# Designing a minibinder for the KH domain of ribosomal protein uS3

The target was the KH type-2 domain of small ribosomal subunit protein uS3 from Borrelia duttonii.

Target sequence: IRRETMKFLKGIKFDISDIEIIRNNLQRVTVVISTPRPGSVIGVKGANLEKIGQLLTRKVSKKINIKIKEIK

Starting binder sequence: MEEKIIKKIARKQAKYFKKAYKESKKTGKYVEVILTFNDKNANSKPRPIRFRVIAPFDSLKELKEYMTIPAIFVALNYGLDVEKLIEEVEKELQ

This is the structural model for those sequences.
Amino acid sequence: IRRETMKFLKGIKFDISDIEIIRNNLQRVTVVISTPRPGSVIGVKGANLEKIGQLLTRKVSKKINIKIKEIK
Amino acid sequence: MEEKIIKKIARKQAKYFKKAYKESKKTGKYVEVILTFNDKNANSKPRPIRFRVIAPFDSLKELKEYMTIPAIFVALNYGLDVEKLIEEVEKELQ
């Protein structure tokens, strides 16, 4: 994994309450991120979410769907 | 000090996944692994990370992949080195 992606993500405060990992089939996984503040997970212009997606795709040899669920 | 925290978390994750893997192989049934992580800066109760282990697992590679996802989010939540946590989890699985 690229060190610059890790450095970028490490400086970010994530407000995550729950993560559900759903195996859709042998080749597809859905990650549902529950957060009271979706913007903290998505980031400016989606930069945080893009880096999280890159990290997951590099480490998991399956199709990764990411869904953000706002909670109160 | 970060290394100690990483090893402690990795051992906990590996313990739960190893237990589920053994149960799945023994029974031939699906086993759900529920991991709870605490955000030390949050005032809310712990929230579980849920995933379903498809049984029987004959592939440690697939088991490692399902462990990698929660390890990433735990490391991000605690501000830990993501690569080091993943490596330590993999060491605990053999």
């Amino acid at each position: 994994i690229r060190r610059e992606t890790m450095k970028f993500l490490k400086g970010i405060k994530f407000d995550i309450s729950d993560i559900e990992i759903i195996r859709n089939n042998l080749q597809r996984v859905t990650v549902v991120i529950s957060t009271p503040r979706p913007g903290s997970v998505i980031g400016v212009k989606g930069a945080n979410l893009e880096k999280i997606g890159q990290l997951l795709t590099r480490k998991v040899s399956k199709k990764i769907n990411i869904k953000i669920k706002e909670i109160k | 000090m970060e290394e100690k925290i990483i090893k402690k978390i990795a051992r906990k994750q590996a313990k739960y996944f190893k237990k589920a893997y053994k149960e799945s192989k023994k029974t031939g049934k699906y086993v759900e692994v529920i991991l709870t992580f605490n955000d030390k800066n949050a005032n809310s109760k712990p929230r579980p990370i849920r995933f379903r282990v498809i049984a029987p697992f004959d592939s440690l590679k697939e088991l490692k992949e399902y462990m990698t996802i929660p390890a990433i989010f735990v490391a991000l939540n605690y501000g830990l080195d993501v690569e080091k946590l993943i490596e330590e989890v993999e060491k605990e699985l053999q």

All structures and outcomes here were computed predictions, not laboratory measurements.

## The strand edge and the contact with target K59

Mutant 1 changed the binder's N to Q at position 43, I to L at position 49 and E to D at position 83. In the computational screen, it was predicted to weaken binding. Loop residue Q43 only grazed target K10 and K13, while L49 on strand 2 kept target I19 and added I16. On helix 3, D83 preserved the salt bridge to target K59 and formed another to R2. These contacts did not explain the decline. The starting binder remained the parent sequence, the best design so far.

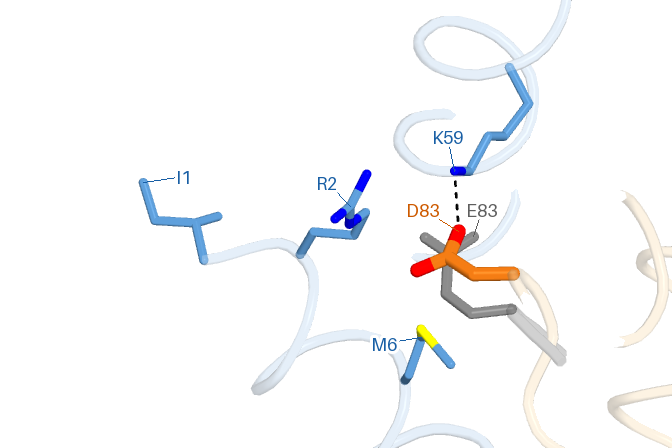
E to D at position 83, with the old side chain in gray, the new one in orange and target R2, M6 and K59 in blue. These views use one predicted model apiece and draw its polar contacts as dashes; the discussion ignores those that don't recur across predictions.

Following R to A at position 47, R to H at position 50 and E to D at position 83, the complex of mutant 2 was predicted to be about equally stable. A47 gave up a loop contact with target S17, H50 traded a salt bridge to target D18 for hydrogen bonds, and D83 still paired with target K59. Neither arginine seemed essential in this combination, but the parent sequence stayed.

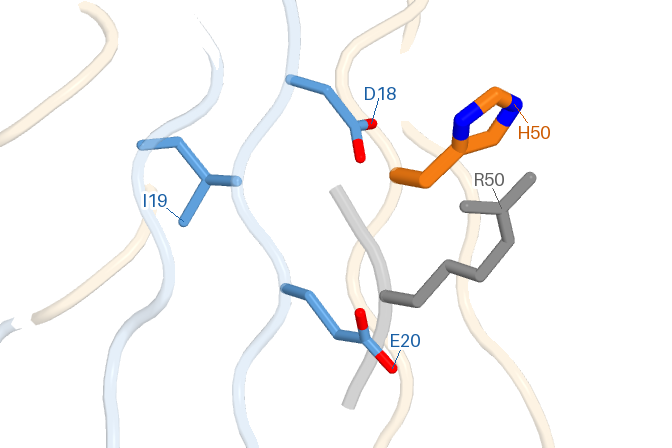
R to H at position 50, beside target D18, I19 and E20.

Mutant 3 combined R to S at position 47, R to P at position 50, I to V at position 72 and V to I at position 82. What this produced was weaker predicted binding. Proline has no backbone NH to donate, and P50 lost both the backbone bond to target I19 and the bridge to D18, meeting target E20 and I21 instead. That suggested disturbed strand pairing, though no change was isolated. S47 bonded to the target backbone at S17 and D18, V72 exchanged target K59 for L56, and I82 added target L55.

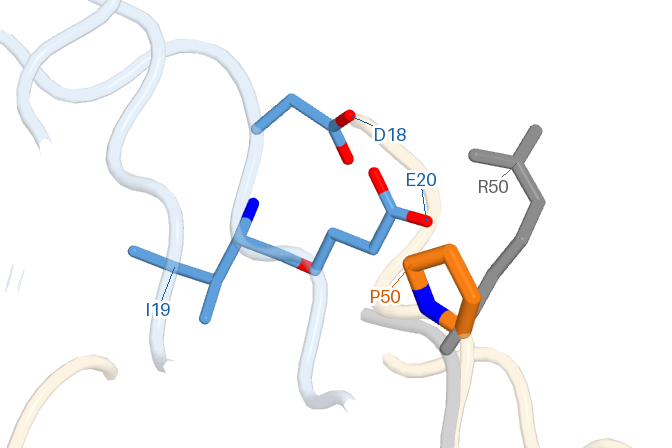
R to P at position 50, beside target D18, I19 and E20.

## The helical face and the neighboring strands

With Y to L at position 66, P to I at position 70 and I to E at position 86, mutant 4 was expected to bind comparably. On helix 2, Y66 had covered target I21, R23, V29 and K62, whereas the smaller L66 scarcely reached I21. I70 rested on target I21 as the proline had. E86 formed a salt bridge to target K59 while binder E83 lost its own, so one acid may have stood in for the other. None of these changes was kept.

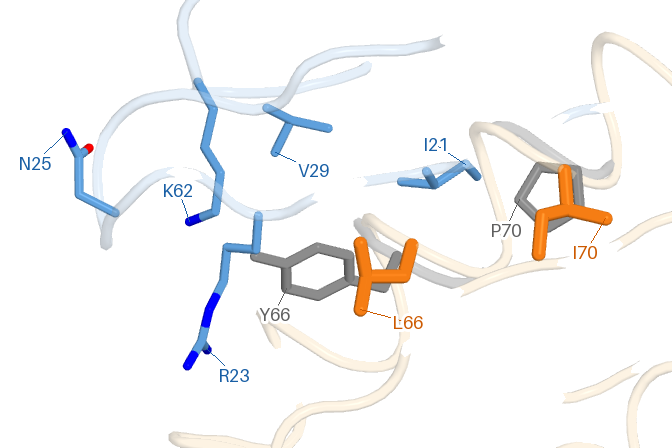
Y to L at position 66 and P to I at position 70, near target I21, R23, V29 and K62.

Mutant 5 carried E to Q at position 65, G to E at position 79, V to I at position 82 and E to S at position 83. The screen predicted weaker binding. Q65 and S83 still made hydrogen bonds but, being neutral, lost the salt bridges to target K62 and K59, respectively. E79 gained a bridge to target K10, and I82 again reached target L55. The lost charge pairs may have outweighed those gains, although binder I69, F73 and L76 also shed hydrophobic contacts.

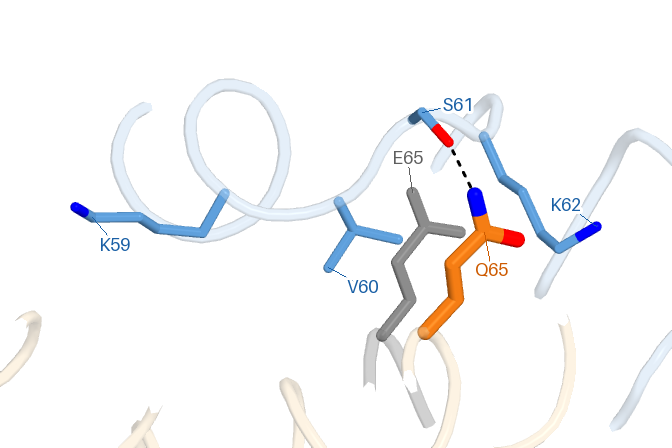
E to Q at position 65, beside target V60, S61 and K62.

After R to L at position 47, F to M at position 51 and I to W at position 86, the modelled complex of mutant 6 was about as stable as before. L47 moved from target S17 to the nonpolar I16 and I19, a natural match for leucine. M51 still lay against target I21 and W86 against target K59, suggesting some freedom of shape at both sites. The parent sequence was retained.

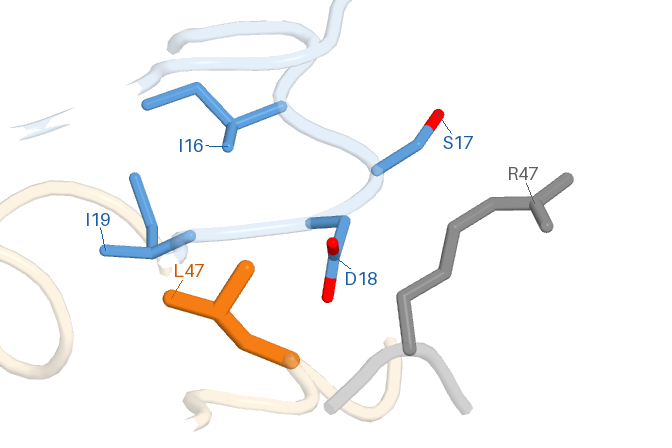
R to L at position 47, near target I16, S17 and I19, with the old binder overlaid on the new pose.

Mutant 7 introduced E to Y at position 65, I to V at position 69 and V to W at position 82. The result was far weaker predicted binding, and the binder could not be placed reliably. In the parent sequence, E65 had engaged target S61 and K62, I69 had sat among target I21, V31, L56 and V60, and V82 had touched target M6. A lost charge pair, an underfilled pocket and crowding by tryptophan were all plausible causes, but they could not be separated.

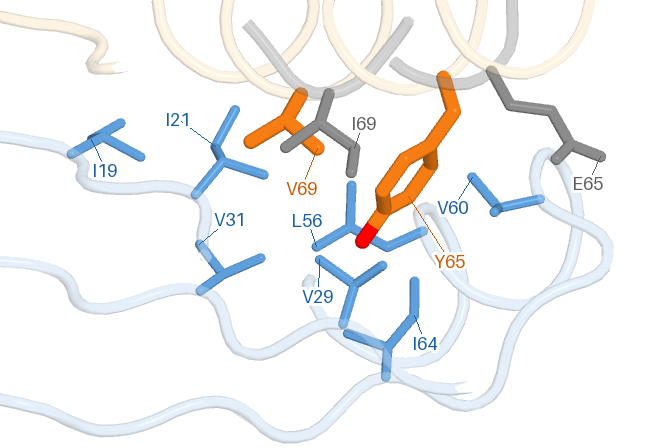
I to V at position 69 and E to Y at position 65, with target I21, V31, L56 and V60.

When mutant 8 took F to W at position 37, P to Y at position 48 and E to K at position 83, binding was expected to be poorer. W37 made no lasting target contact, and Y48 bonded to the backbone of target S17. K83 touched target M6 but could no longer pair with K59. Reversing a charge beside that lysine was a likely cost, though binder F73 also lost target V31 and L56.

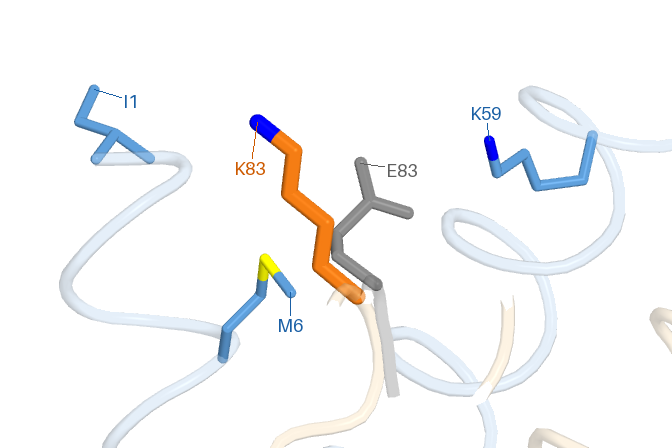
E to K at position 83, near target I1, M6 and K59.

## The loops around the strand pairing

Mutant 9 changed Y to D at position 30, S to G at position 44 and R to H at position 50. It was predicted to strengthen binding and became the parent sequence. Y30 had made no lasting target contact, but D30 formed a salt bridge from its loop to target R23. G44 stayed off the interface, while H50 leaned on target D18 and kept the backbone bond to I19. Since H50 had already appeared in a neutral mutant, the new charge pair was an appealing explanation, though untested alone.

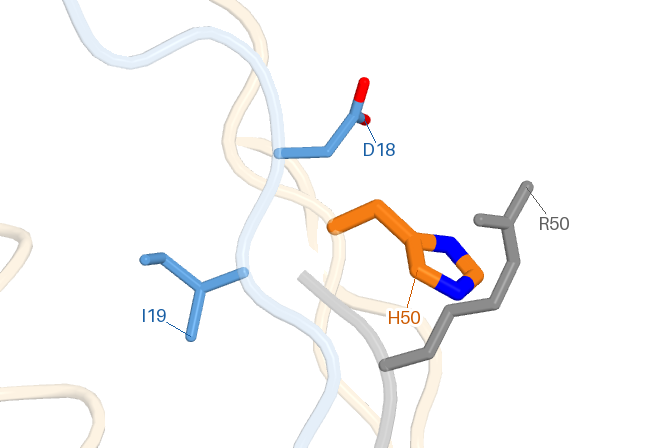
R to H at position 50, beside target D18 and I19, with the old binder overlaid on the new pose.

Following A to K at position 42, N to Q at position 43, P to N at position 56 and N to V at position 77, the complex of mutant 10 was predicted to be more stable. K42 and Q43 had no persistent partners, but loop residue N56 reached target R23. On helix 2, V77 replaced a hydrogen bond to the backbone of target I16 with nonpolar packing on that residue, perhaps extending the hydrophobic face. All four changes were carried forward.

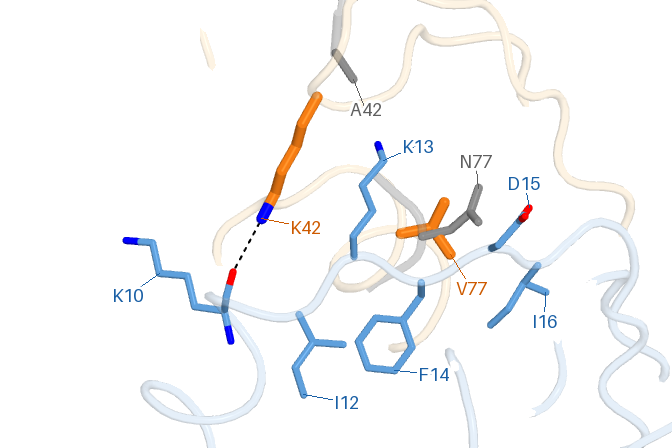
N to V at position 77 and A to K at position 42, near target K10, K13, F14 and I16.

## Strand 2 and the helices beside it

In mutant 11, what I to L at position 49 and E to D at position 83 produced was slightly tighter predicted binding, and both joined the parent sequence. I49 had by then only skimmed target I16 and S17, whereas L49 settled against I16. D83 let go of target M6 but held K59, which binder T68 now also touched. Both changes had been in the weaker mutant 1, along with Q43, so their value apparently depended on the surrounding sequence.

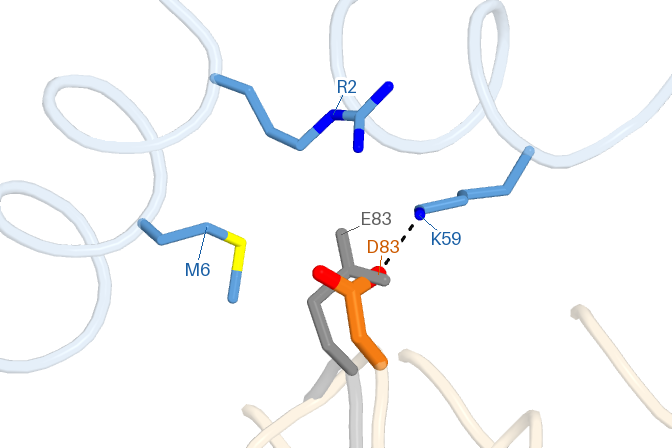
E to D at position 83, near target R2, M6 and K59.

Given L to A at position 49, H to R at position 50, R to L at position 52 and T to M at position 68, mutant 12 was expected to bind far more poorly. R50 regained the bridge to target D18, but L52 lost one to target E20. The small A49 hardly reached target I16, and M68 only brushed target K59 and V60, where threonine had packed. Binder I54 also lost its backbone bonds to target I21 and R23, suggesting that one end of the paired strand had peeled away.

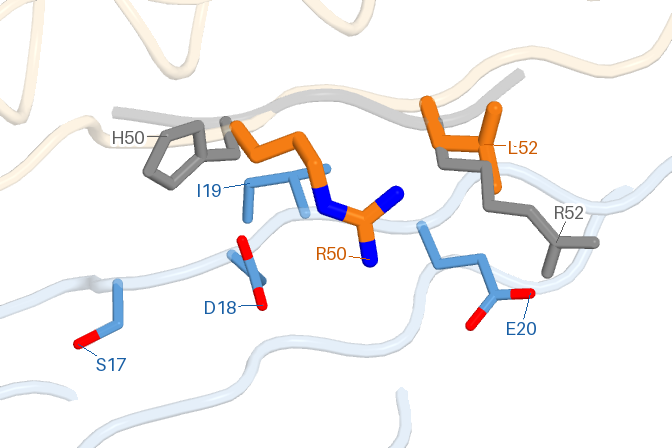
H to R at position 50 and R to L at position 52, along target S17 through E20.

Mutant 13 combined R to T at position 47, I to S at position 54, N to D at position 56 and I to W at position 72. The screen predicted much weaker binding, with a shifted pose. T47 lost the arginine's bridge to target D15, and S54 lost the backbone pairing with target I21 and R23. D56 bridged to target R23, but binder D30 no longer did. The bulky W72 left target K59 and reached L9 and I52, possibly levering the binder out of alignment.

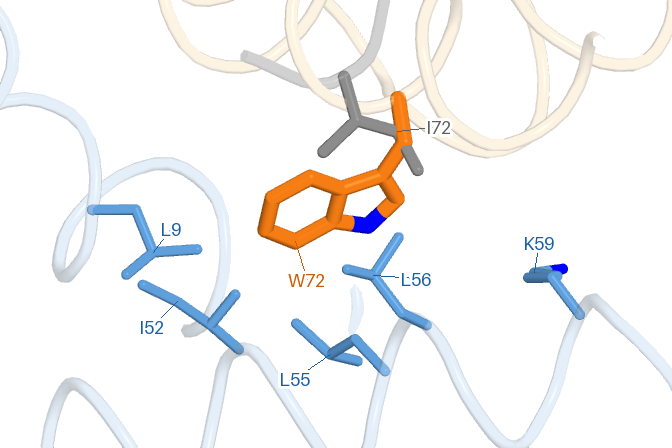
I to W at position 72, among target L9, I52, L55, L56 and K59.

## The supporting scaffold and helix 2

After K to I at position 4, Q to M at position 13 and I to L at position 34, the complex of mutant 14 was computed to be slightly more stable, and this became the parent sequence. These sites on helix 1 and strand 1 had no consistent target contact before or after, so the interface offered no explanation. An effect on the binder's own fold was possible.

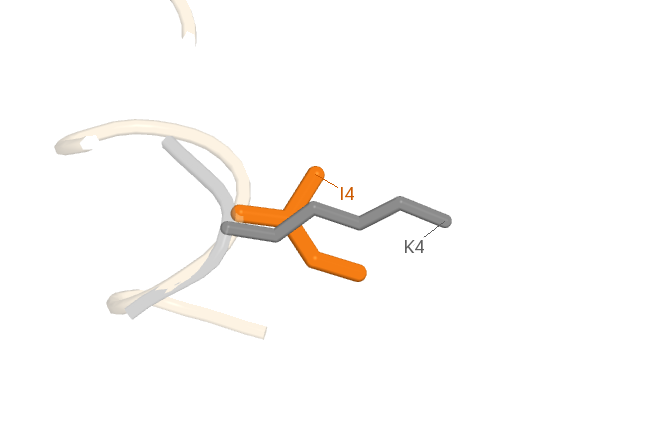
K to I at position 4, with no target residue near enough to draw.

Mutant 15 carried Q to Y at position 43, I to F at position 69, I to E at position 72 and F to E at position 73. Together they produced far weaker predicted binding and no trustworthy pose. Q43 had touched target K13, and I69 had fitted against target I21 and V60. I72 had covered target L55, L56 and K59, and F73 had nestled among target I19, V31, I33, I52 and L56. Burying two carboxylates on that largely hydrophobic surface was probably costly, and F69 may have added crowding.

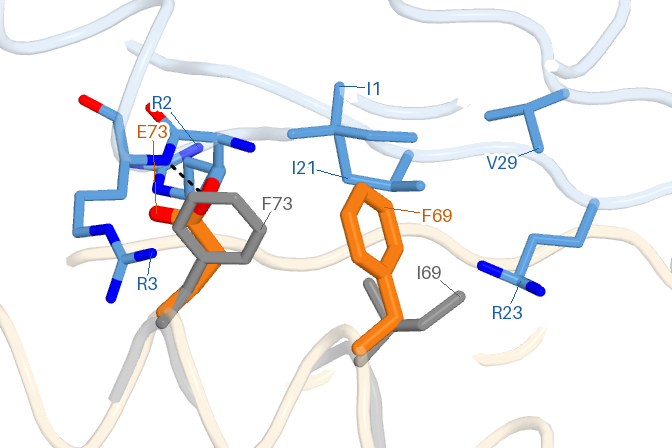
F to E at position 73 and I to F at position 69, with target R2, I21, R23 and V29 and the old binder overlaid on the new pose.

With R to V at position 52, E to Q at position 62 and E to W at position 65, mutant 16 was expected to bind much more poorly. V52 kept its backbone bonds but lost the bridge to target E20, Q62 lost the bridge to target K62, and W65 lost the hydrogen bonds to target S61. Binder I54 also lost its backbone bond to target R23. The polar contacts seemed to matter collectively, though their separate shares were unknown.

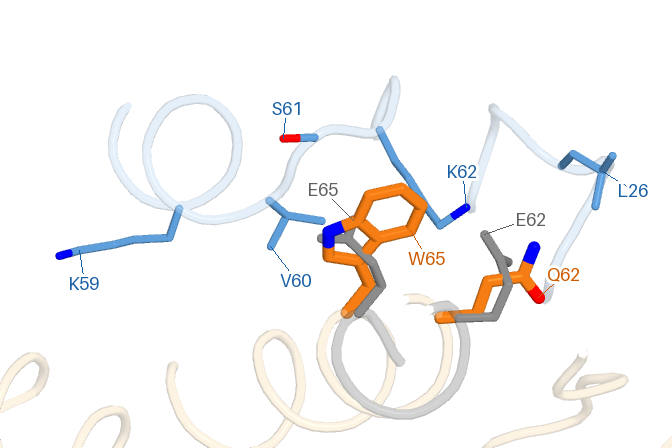
E to W at position 65 and E to Q at position 62, near target L26, V60, S61 and K62.

## The whole interface

Mutant 14 was the best design overall, with a confidently modelled interface and far better predicted binding than the starting binder. It accumulated the changes of mutants 9, 10, 11 and 14.

Final binder sequence: MEEIIIKKIARKMAKYFKKAYKESKKTGKDVEVLLTFNDKNKQGKPRPLHFRVIANFDSLKELKEYMTIPAIFVALVYGLDVDKLIEEVEKELQ

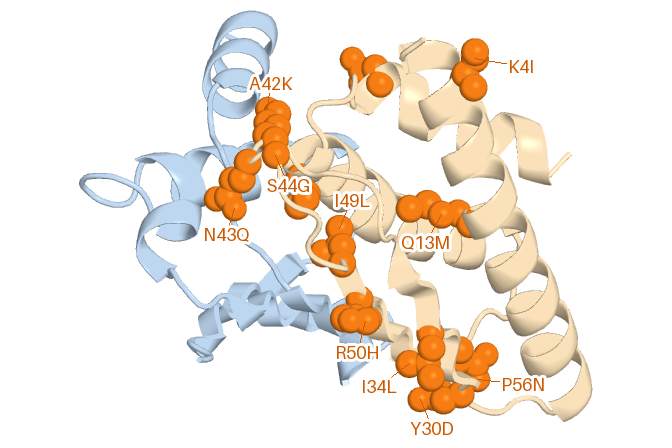
The final complex, with the target in pale blue, the binder in pale orange and side chains that differ from the start as orange spheres.

The predictions favored a binder that paired its backbone at positions 50, 52 and 54 with the target strand from S17 to R23, and laid a nonpolar face between that strand and the target's helices. Binder I69, I72 and the aromatic F73 formed the center of that face, flanked by L49, L76, V77 and V82. Binder positions 47, 51, 66, 70 and 86 tolerated some variation.

Around the rim, they favored complementary side chains: an acid at binder position 30 for target R23, arginine at 52 for target E20, glutamates at 62 and 65 for target K62 and S61, and an acid at 83 for target K59.

They disfavored proline in the paired strand, charge or extra bulk in the hydrophobic center, aromatics at position 65 and combinations that broke the backbone pairing at position 54. Because every mutant carried several changes, each of these preferences remained an inference.